Designing a nanobody against a BrnT family toxin

A lone tyrosine stands out on the strands of this site, among phenylalanines, isoleucines and leucines, with acidic residues nearby. It belongs to our target, a BrnT family toxin from Alphaproteobacteria, possibly represented here by a single domain.

The target sequence is MFEWDEKKNRSCKEERGFDFSIVHDFDFATAVIFADDRKDYGEIRYKAYNMIAGVLYNVVFTLRGQNLRIISIRRVHEKEGKRYGF

The starting nanobody is EVQLVESGGGLVQAGDSLRLSCTASGRISRSPIIAWFRQAPGKEREFVSVIARRTGSTDYADSVRGRFSISADSAKNTVYLQMNSLKPEDTAVYYCAVLNFYYNEETGENDFIMHWGQGTQVTVSS

Predicted complex (target, then binder):
């Protein structure tokens, strides 16, 4: 199950024009994924890049038990996307 | 269905090395992340290490950083955990896990499930 902090979710909607529920349209299985090198004890973050309807997104997430916790989502411009093969 | 088999555990002395293996069978093409976790008696299962299969990107819990190394052999569908400089506090059952992503036709949404192996015991005596 996906989960997130509702305050961050609202901030994303206000600042970027979409909320974290867009993750349900994100194909993680074909995403380009890196482990995020910022680390807290007991928590590992991942960043995933993939397209939704022609627009490239970056999704930062972590694993919490059986849940996938969304930390942040942002659009990525096509010029930057070429660095990751998009 | 994904099945995971860990092997390579055992009883060793402090300072020794062990290499754990996790072999996946079934369809893991939609499983971009493979991780190791461990559970000591009376404790919660804790993260140890992770590898992103396609990029080779890796990370480690602070307690094992510099001592453990994760690697993958895509041709064998196998992930390894090299454990060096073992300490008694590394004693645990070690589990590999895959994060398997799929399209849920009931909800019309992308979803995921975590698959776990049955575990392999590592015991480090002083």
């Amino acid at each position: 199950m996906f989960e997130w902090d509702e305050k961050k979710n609202r901030s994303c909607k206000e600042e970027r024009g979409f909320d974290f529920s867009i993750v349900h349209d994100f194909d993680f299985a074909t995403a380009v994924i890196f482990a995020d090198d910022r680390k807290d004890y007991g928590e590992i973050r991942y960043k995933a890049y993939n397209m939704i309807a022609g627009v490239l997104y970056n999704v930062v997430f972590t694993l919490r038990g059986q849940n996938l916790r969304i930390i942040s989502i942002r659009r990525v411009h096509e010029k930057e996307g070429k660095r990751y093969g998009f | 269905e994904v099945q995971l088999v860990e092997s390579g555990g055992g009883l060793v002395q402090a300072g020794d090395s062990l290499r754990l293996s996790c072999t996946a069978s079934g369809r893991i093409s939609r499983s971009p992340i493979i991780a190791w976790f461990r559970q000591a008696p009376g404790k919660e299962r804790e993260f140890v290490s992770v590898i992103a299969r396609r990029t080779g990107s890796t990370d480690y819990a602070d307690s094992v950083r510099g001592r453990f190394s994760i690697s993958a052999d895509s041709a064998k569908n196998t992930v390894y955990l090299q454990m060096n400089s073992l300490k008694p506090e590394d004693t645990a059952v070690y589990y590999c896990a895959v994060l398997n992503f799929y399209y849920n036709e009931e909800t019309g949404e992308n979803d995921f499930i975590m698959h776990w192996g049955q575990g392999t015991q590592v015991t480090v005596s002083s």

Numbering runs sequentially along each chain, without an antibody scheme. All structures here are computed, and so is every effect on binding; none has been tested by experiment. Each design makes one mutation in the binder and is compared with the baseline, the best design up to that point.

1. How would N110D change the binder's engagement with the target? It is predicted to weaken it, so the baseline stays. In CDR3, Asn110 hydrogen-bonds to the backbone of target His24 and Phe26 and rests against Phe26. With aspartate, no reliable pose emerges. It lacks the amide's hydrogen-bond donor and brings negative charge toward target Asp25 and Asp27, either of which could explain the loss.

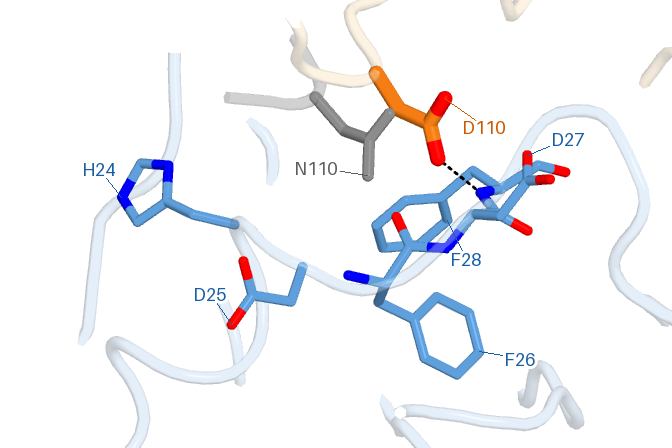
N110D near target His24 to Phe28, with the old side chain gray, the new one orange and target residues blue. In every panel, a dashed line is a polar contact in that particular model; the text goes by what most predictions agree on, which may be fewer bonds.

2. What's the likely effect of F112Y? A predicted gain in binding, making this the new baseline. Phe112 in CDR3 lies against target Met1, Phe2, Gln66, Asn67 and Leu68. Tyrosine keeps the packing on Asn67 and Leu68 and hydrogen-bonds to the Leu68 backbone. Although binder Arg30 loses its salt bridge to target Asp27, a ring with a polar anchor seems a good trade.

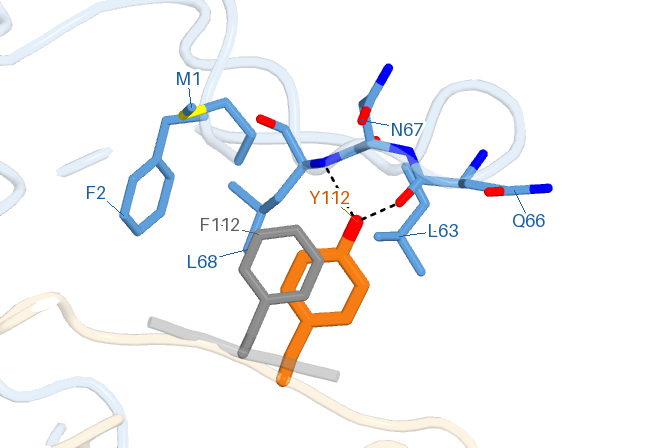
F112Y among target Met1, Phe2, Asn67 and Leu68.

3. Suppose someone claims that S57Y binds better than the baseline: do you agree? The prediction disagrees strongly, and the baseline holds. Ser57 in CDR2 touches target Phe34 and hydrogen-bonds to the Ala35 backbone. The tyrosine variant has no dependable pose. Probably a small hydroxyl fits close against this strand, where a large ring cannot.

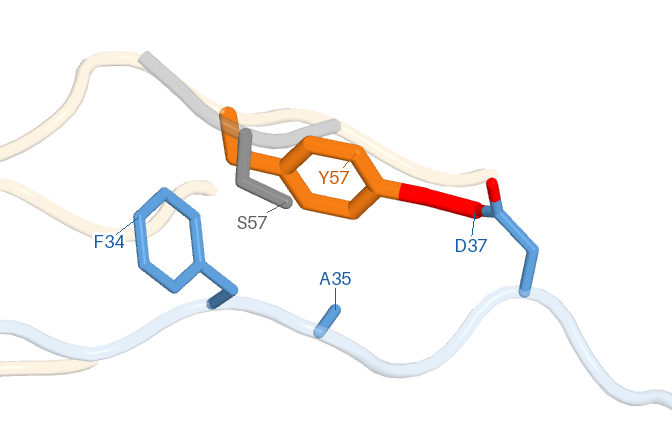
S57Y beside target Phe34, Ala35 and Asp37.

4. Is A52L a stronger binder than the baseline, or a weaker one? Neither: it is predicted to bind about equally and is not kept. Ala52 in CDR2 touches only target Ile33, while leucine also reaches Phe34 and Tyr46. But binder Thr55 loses its hydrogen bond to the target Ile33 backbone and its contact with Phe34, so gains and losses may cancel.

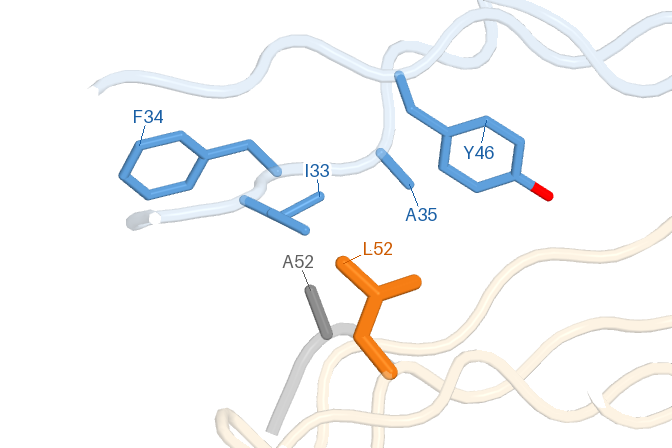
A52L facing target Ile33, Phe34, Ala35 and Tyr46.

5. Is F101L worth pursuing for binding? No, it is predicted to bind far worse, and we leave it behind. Phe101 in CDR3 sits among target Phe28, Ala29, Ile33 and Leu68. With leucine, the complex cannot be placed with confidence. Greasiness alone seems insufficient here; the patch may need the reach and flat face of the phenyl ring.

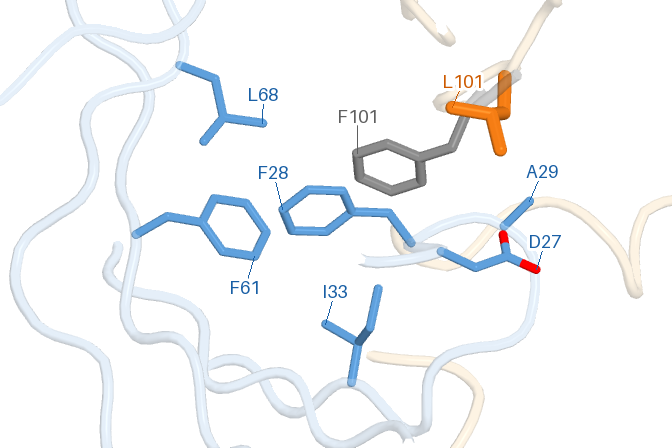
F101L, with the variant laid onto the earlier design's pose, near target Phe28, Ala29, Ile33 and Leu68.

6. What would A52I do to engagement? It strengthens it in the model and becomes the baseline. Where alanine meets only target Ile33, isoleucine also covers Phe34, Ala35 and Tyr46. Unlike leucine, it leaves the contacts of binder Thr55 intact. Branching nearer the backbone apparently lets it fill this hydrophobic space without disturbing that neighbor.

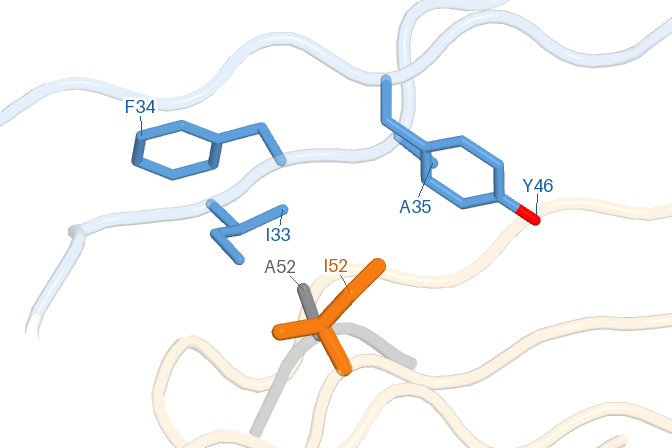
A52I against target Ile33, Phe34, Ala35 and Tyr46.

7. What should we expect from S31Y? Likely a loss in binding, so the baseline stands. Ser31 in CDR1 only grazes target Phe28, Ala29, Ala31 and Ile33, and tyrosine finds no lasting contact. Meanwhile binder Ser57 lets go of target Phe34 and Ala35, and binder Phe101 leaves target Ile33. The added bulk may shift the binder while earning nothing itself.

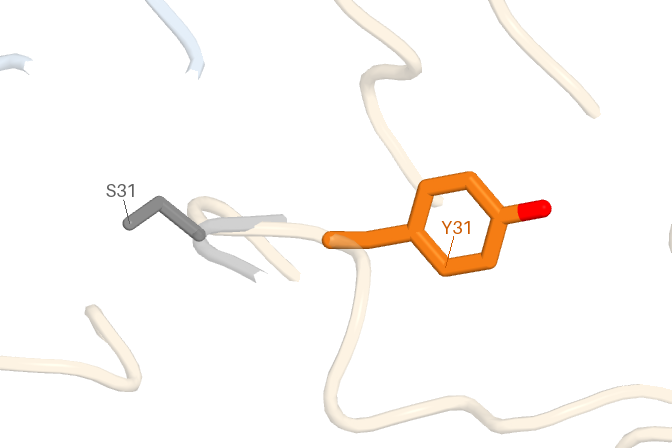
S31Y, with the old binder laid onto the new pose and no target residue close enough to draw.

8. Would you agree that M114I outdoes the baseline? The prediction agrees, and we carry it forward. Methionine and isoleucine at this CDR3 position both rest on target Leu63, so the direct contacts do not explain the gain. A stiffer side chain may cost less to settle in place, and binder Arg65 also moves away from the like charge of target Lys39.

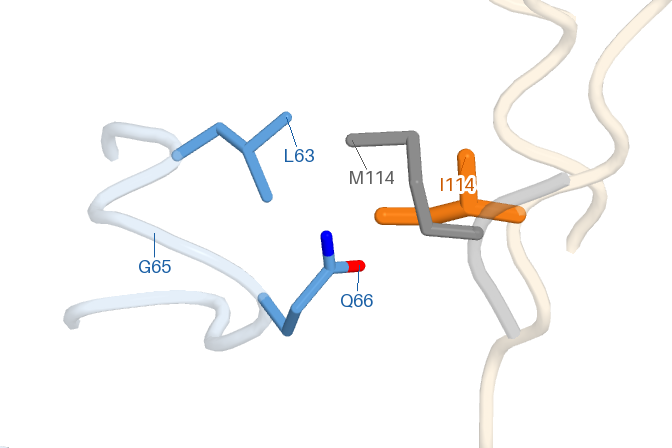
M114I near target Leu63, Gly65 and Gln66.

9. Which describes I52L better, stronger or weaker? Weaker, by prediction, so isoleucine stays. Leucine retains target Phe34 and Tyr46 but gives up Ile33 and Ala35. Binder Thr55 again loses its hold on the strand, and binder Arg54 loses a hydrogen bond to the target Thr30 backbone. Since the two side chains are isomers, shape is the likely difference.

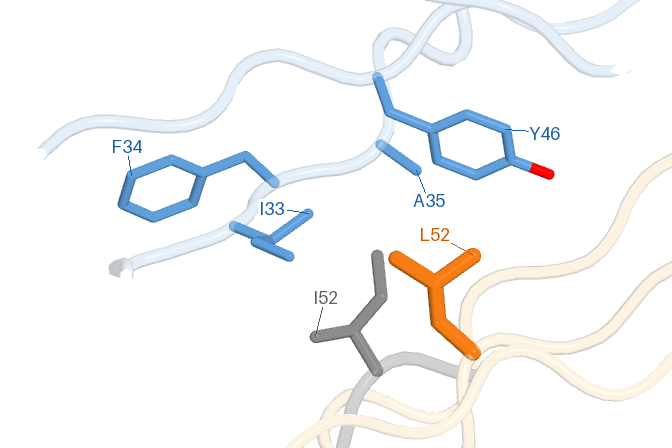
I52L beside target Ile33, Phe34, Ala35 and Tyr46.

10. Does N110H deserve a place in the binder? Yes, it is predicted to bind better and becomes the baseline. Histidine gives up asparagine's side-chain hydrogen bonds but keeps the backbone-to-backbone bond with target His24. Its packing spans His24, Asp25, Phe26 and Asp27, where asparagine rests only on Phe26. A polar ring without aspartate's negative charge plausibly suits this acidic stretch.

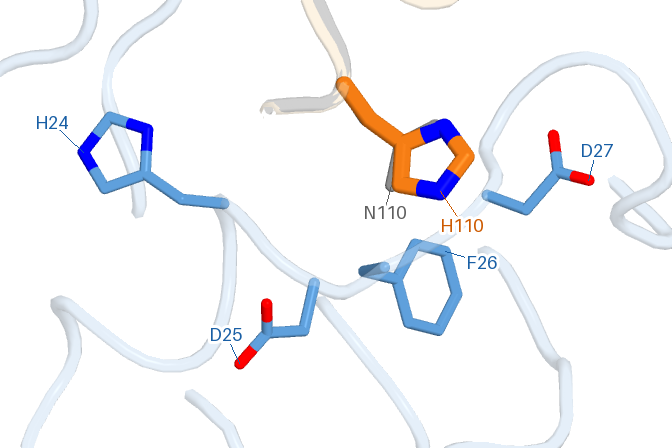
N110H along target His24, Asp25, Phe26 and Asp27.

11. How would Y112I alter engagement? It weakens it sharply in the model, so tyrosine remains. In the current baseline, Tyr112 packs against target Met1, Phe2, Asn67 and Leu68 and hydrogen-bonds to the Met1 and Leu68 backbones. Isoleucine touches only Phe2 and Leu68, and binder Thr55 and Ser57 lose their strand hydrogen bonds too. A short, nonpolar side chain seems unable to span this site.

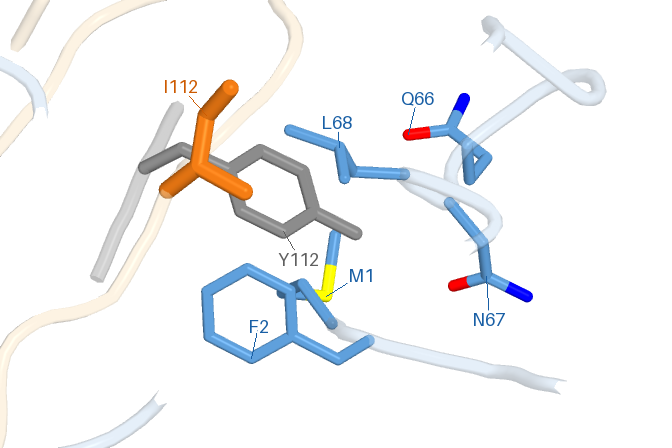
Y112I among target Met1, Phe2, Gln66, Asn67 and Leu68.

12. What is V50M likely to do? Binding is predicted to fall, and the baseline is unchanged. Both side chains at this CDR2 position touch target Tyr46, but with methionine, binder Ile52 loses target Phe34, Ala35 and Tyr46. The longer chain probably crowds its neighbor, and new contacts elsewhere, including a hydrogen bond from binder Trp116 to the target Gly65 backbone, do not compensate.

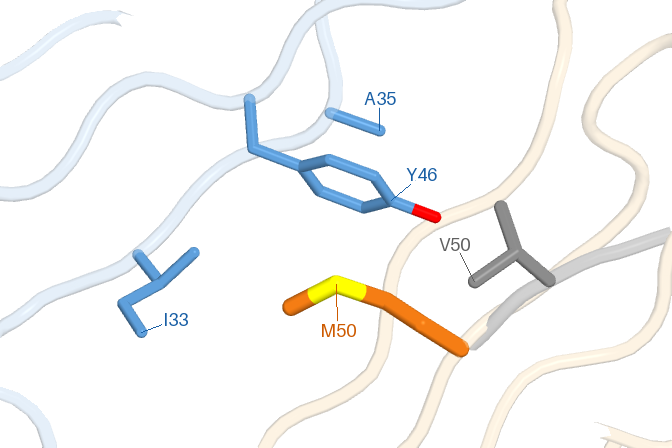
V50M near target Ile33, Ala35 and Tyr46.

13. Would you accept the claim that F101Y binds better? The prediction rejects it: binding is far worse, and phenylalanine stays. Phe101 now nestles against target Phe28, Ala29, Phe61 and Leu68, whereas the tyrosine variant yields no trustworthy pose. This nonpolar patch may offer a hydroxyl neither room nor a partner. With leucine also faring badly, the fit looks specific to phenylalanine.

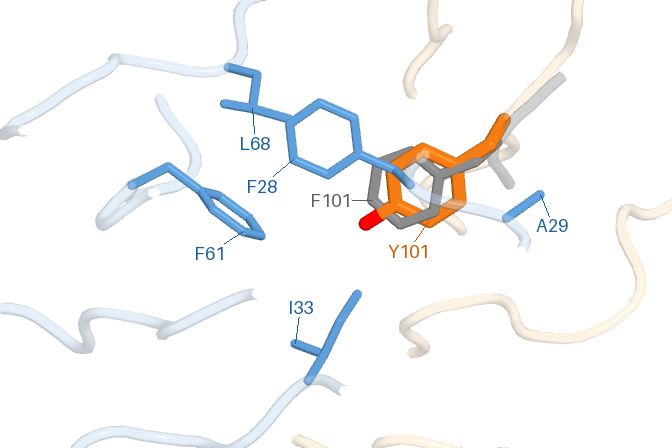
F101Y by target Phe28, Ala29, Ile33, Phe61 and Leu68.

14. Does R54N make the binder stronger or weaker? Neither, as modeled, so we keep the baseline. Arg54 in CDR2 hydrogen-bonds to the backbone of target Thr30 and Ala31, and asparagine retains only the Ala31 bond. That suggests the positive charge and the Thr30 bond contribute little.

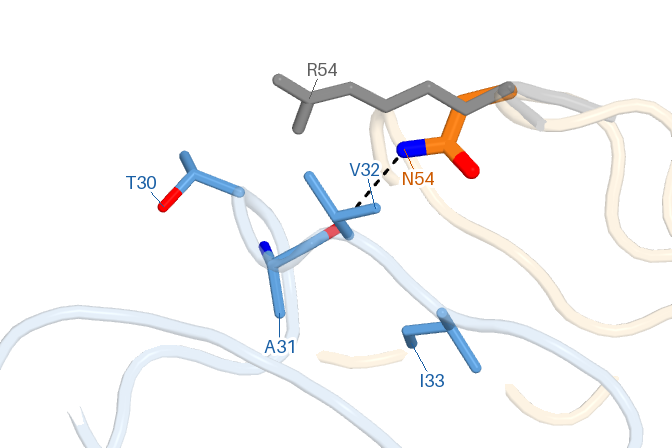
R54N beside target Thr30, Ala31, Val32 and Ile33.

15. Is E109R worth taking further? Yes, predicted binding improves, and this is the new baseline. Glu109 in CDR3 touches and hydrogen-bonds to target His24; arginine keeps only the packing. Binder Tyr112 gains a hydrogen bond to the target Gln66 backbone. The charge reversal may suit nearby target Asp25 and Asp27, though no salt bridge appears to support that reading.

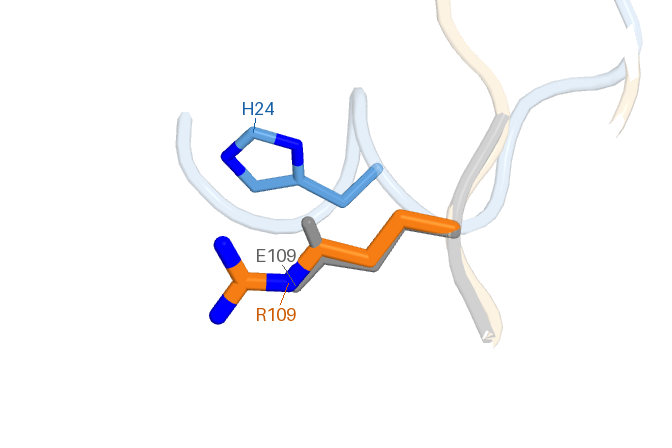
E109R next to target His24.

16. How would P32V affect engagement? It leaves modeled engagement about the same and is not adopted. Neither proline nor valine at this CDR1 position holds a steady contact with the target. Binder Ser31 and Phe101 pick up target Ile33 while Phe101 loses Leu68, a reshuffling that appears to balance out.

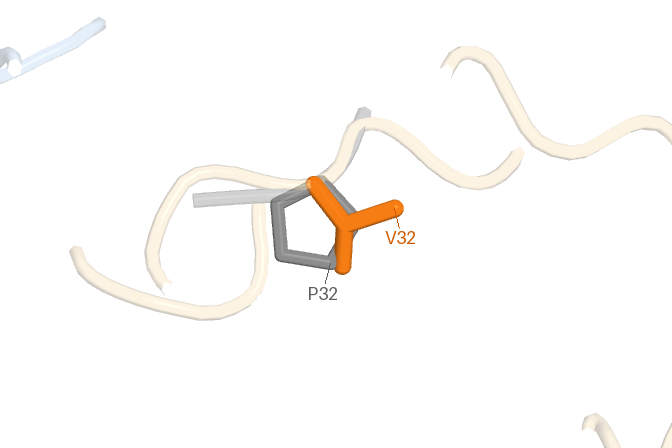
P32V, with no target residue close enough to draw.

17. What's the probable result of H110F? A predicted loss in binding, so histidine stays. Phenylalanine preserves the backbone bond with target His24 and the packing on Asp25, Phe26 and Asp27, but no longer packs on His24. Binder Ser31 also loses hydrogen bonds to the target Ala29 and Ala31 backbones. A ring alone seems insufficient; between two aspartates, histidine's polarity probably helps.

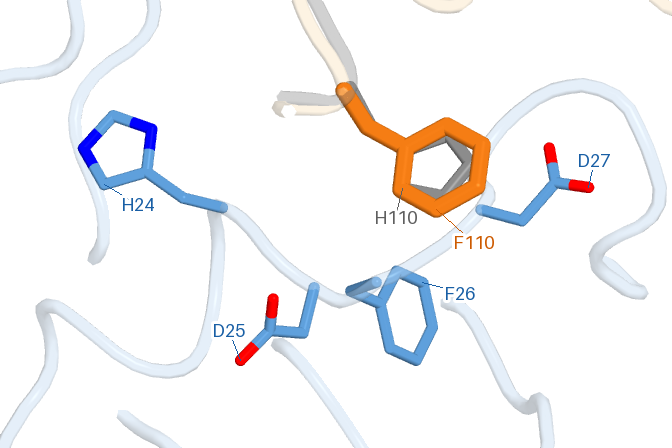
H110F along target His24, Asp25, Phe26 and Asp27.

18. R30G binds better than the baseline: agree or disagree? Disagree; it is predicted to be about equal, and the baseline remains. Arg30 in CDR1, having lost its original salt bridge, merely brushes target Ala29 and Thr30. Glycine still brushes Ala29, so removing the side chain evidently sacrifices little.

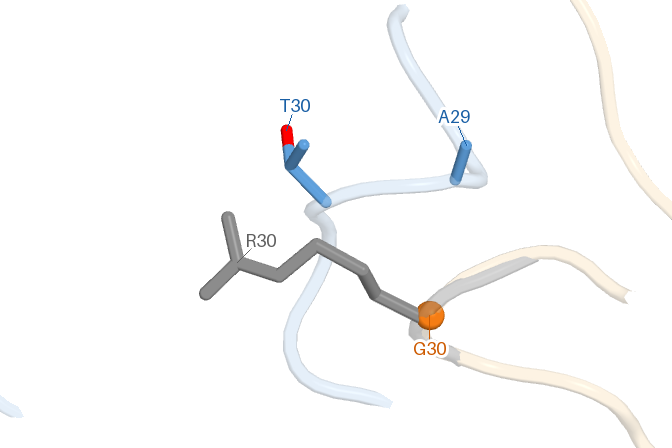
R30G near target Ala29 and Thr30.

19. Would you call L99V stronger or weaker? Neither; predicted binding is equivalent, so leucine is retained. Both side chains at this CDR3 position contact target Leu68. Binder Ser31 and Tyr112 lose some hydrogen bonds, while binder Phe37 gains target Leu63 and binder Ile114 gains target Asn67. These shifts may offset one another.

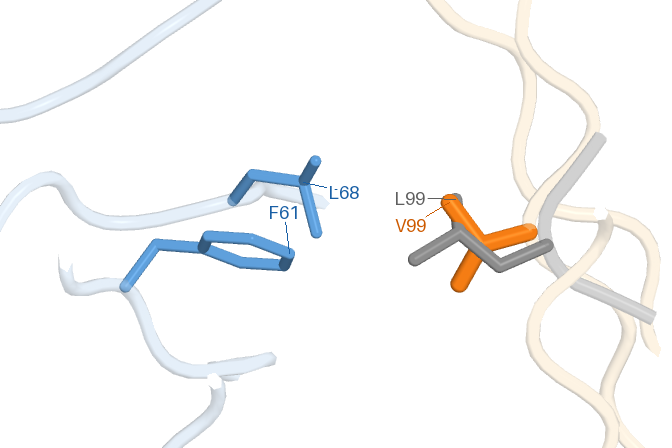
L99V beside target Phe61 and Leu68.

The best design overall is A52I/E109R/N110H/F112Y/M114I, predicted to bind far better than the starting nanobody, with a confidently modeled interface.

Its sequence is EVQLVESGGGLVQAGDSLRLSCTASGRISRSPIIAWFRQAPGKEREFVSVIIRRTGSTDYADSVRGRFSISADSAKNTVYLQMNSLKPEDTAVYYCAVLNFYYNEETGRHDYIIHWGQGTQVTVSS

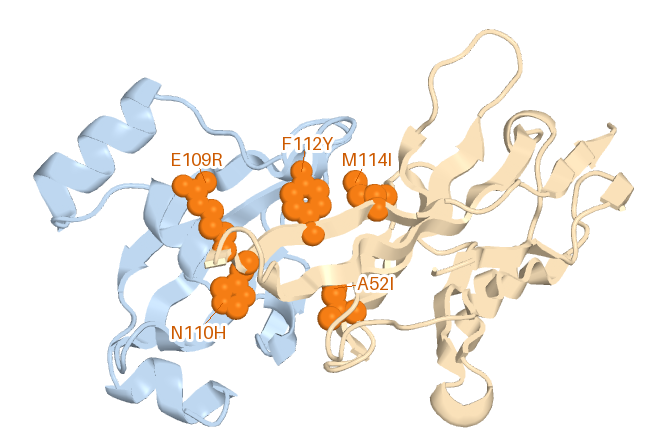
The whole final complex, with the target pale blue, the binder pale orange and side chains that differ from the start as orange spheres.

So what does this target want from a binder? In CDR3, the predictions favor phenylalanine at 101 for the nonpolar patch of target Phe28, Ala29, Phe61 and Leu68, and tyrosine at 112, where a ring can both pack and hydrogen-bond to the target backbone. They prefer isoleucine to methionine at 114, against target Leu63. Along target His24 to Asp27, they favor a polar ring, histidine, at binder position 110 and arginine over glutamate at 109.

In CDR2, they favor isoleucine at 52 and compact valine at 50, both against target Tyr46, with Thr55 and Ser57 left free to hydrogen-bond to the target's strand. Binder positions 30, 32, 54 and 99 tolerate the one mutation tried at each, without predicted gain.

The predictions argue against acidic residues at binder positions 109 and 110, phenylalanine at 110, extra bulk at 31, 50 or 57, and leucine in place of isoleucine at 52. The largest modeled losses come from replacing Phe101 with leucine or tyrosine, trading Tyr112 for isoleucine, and putting tyrosine in place of Ser57.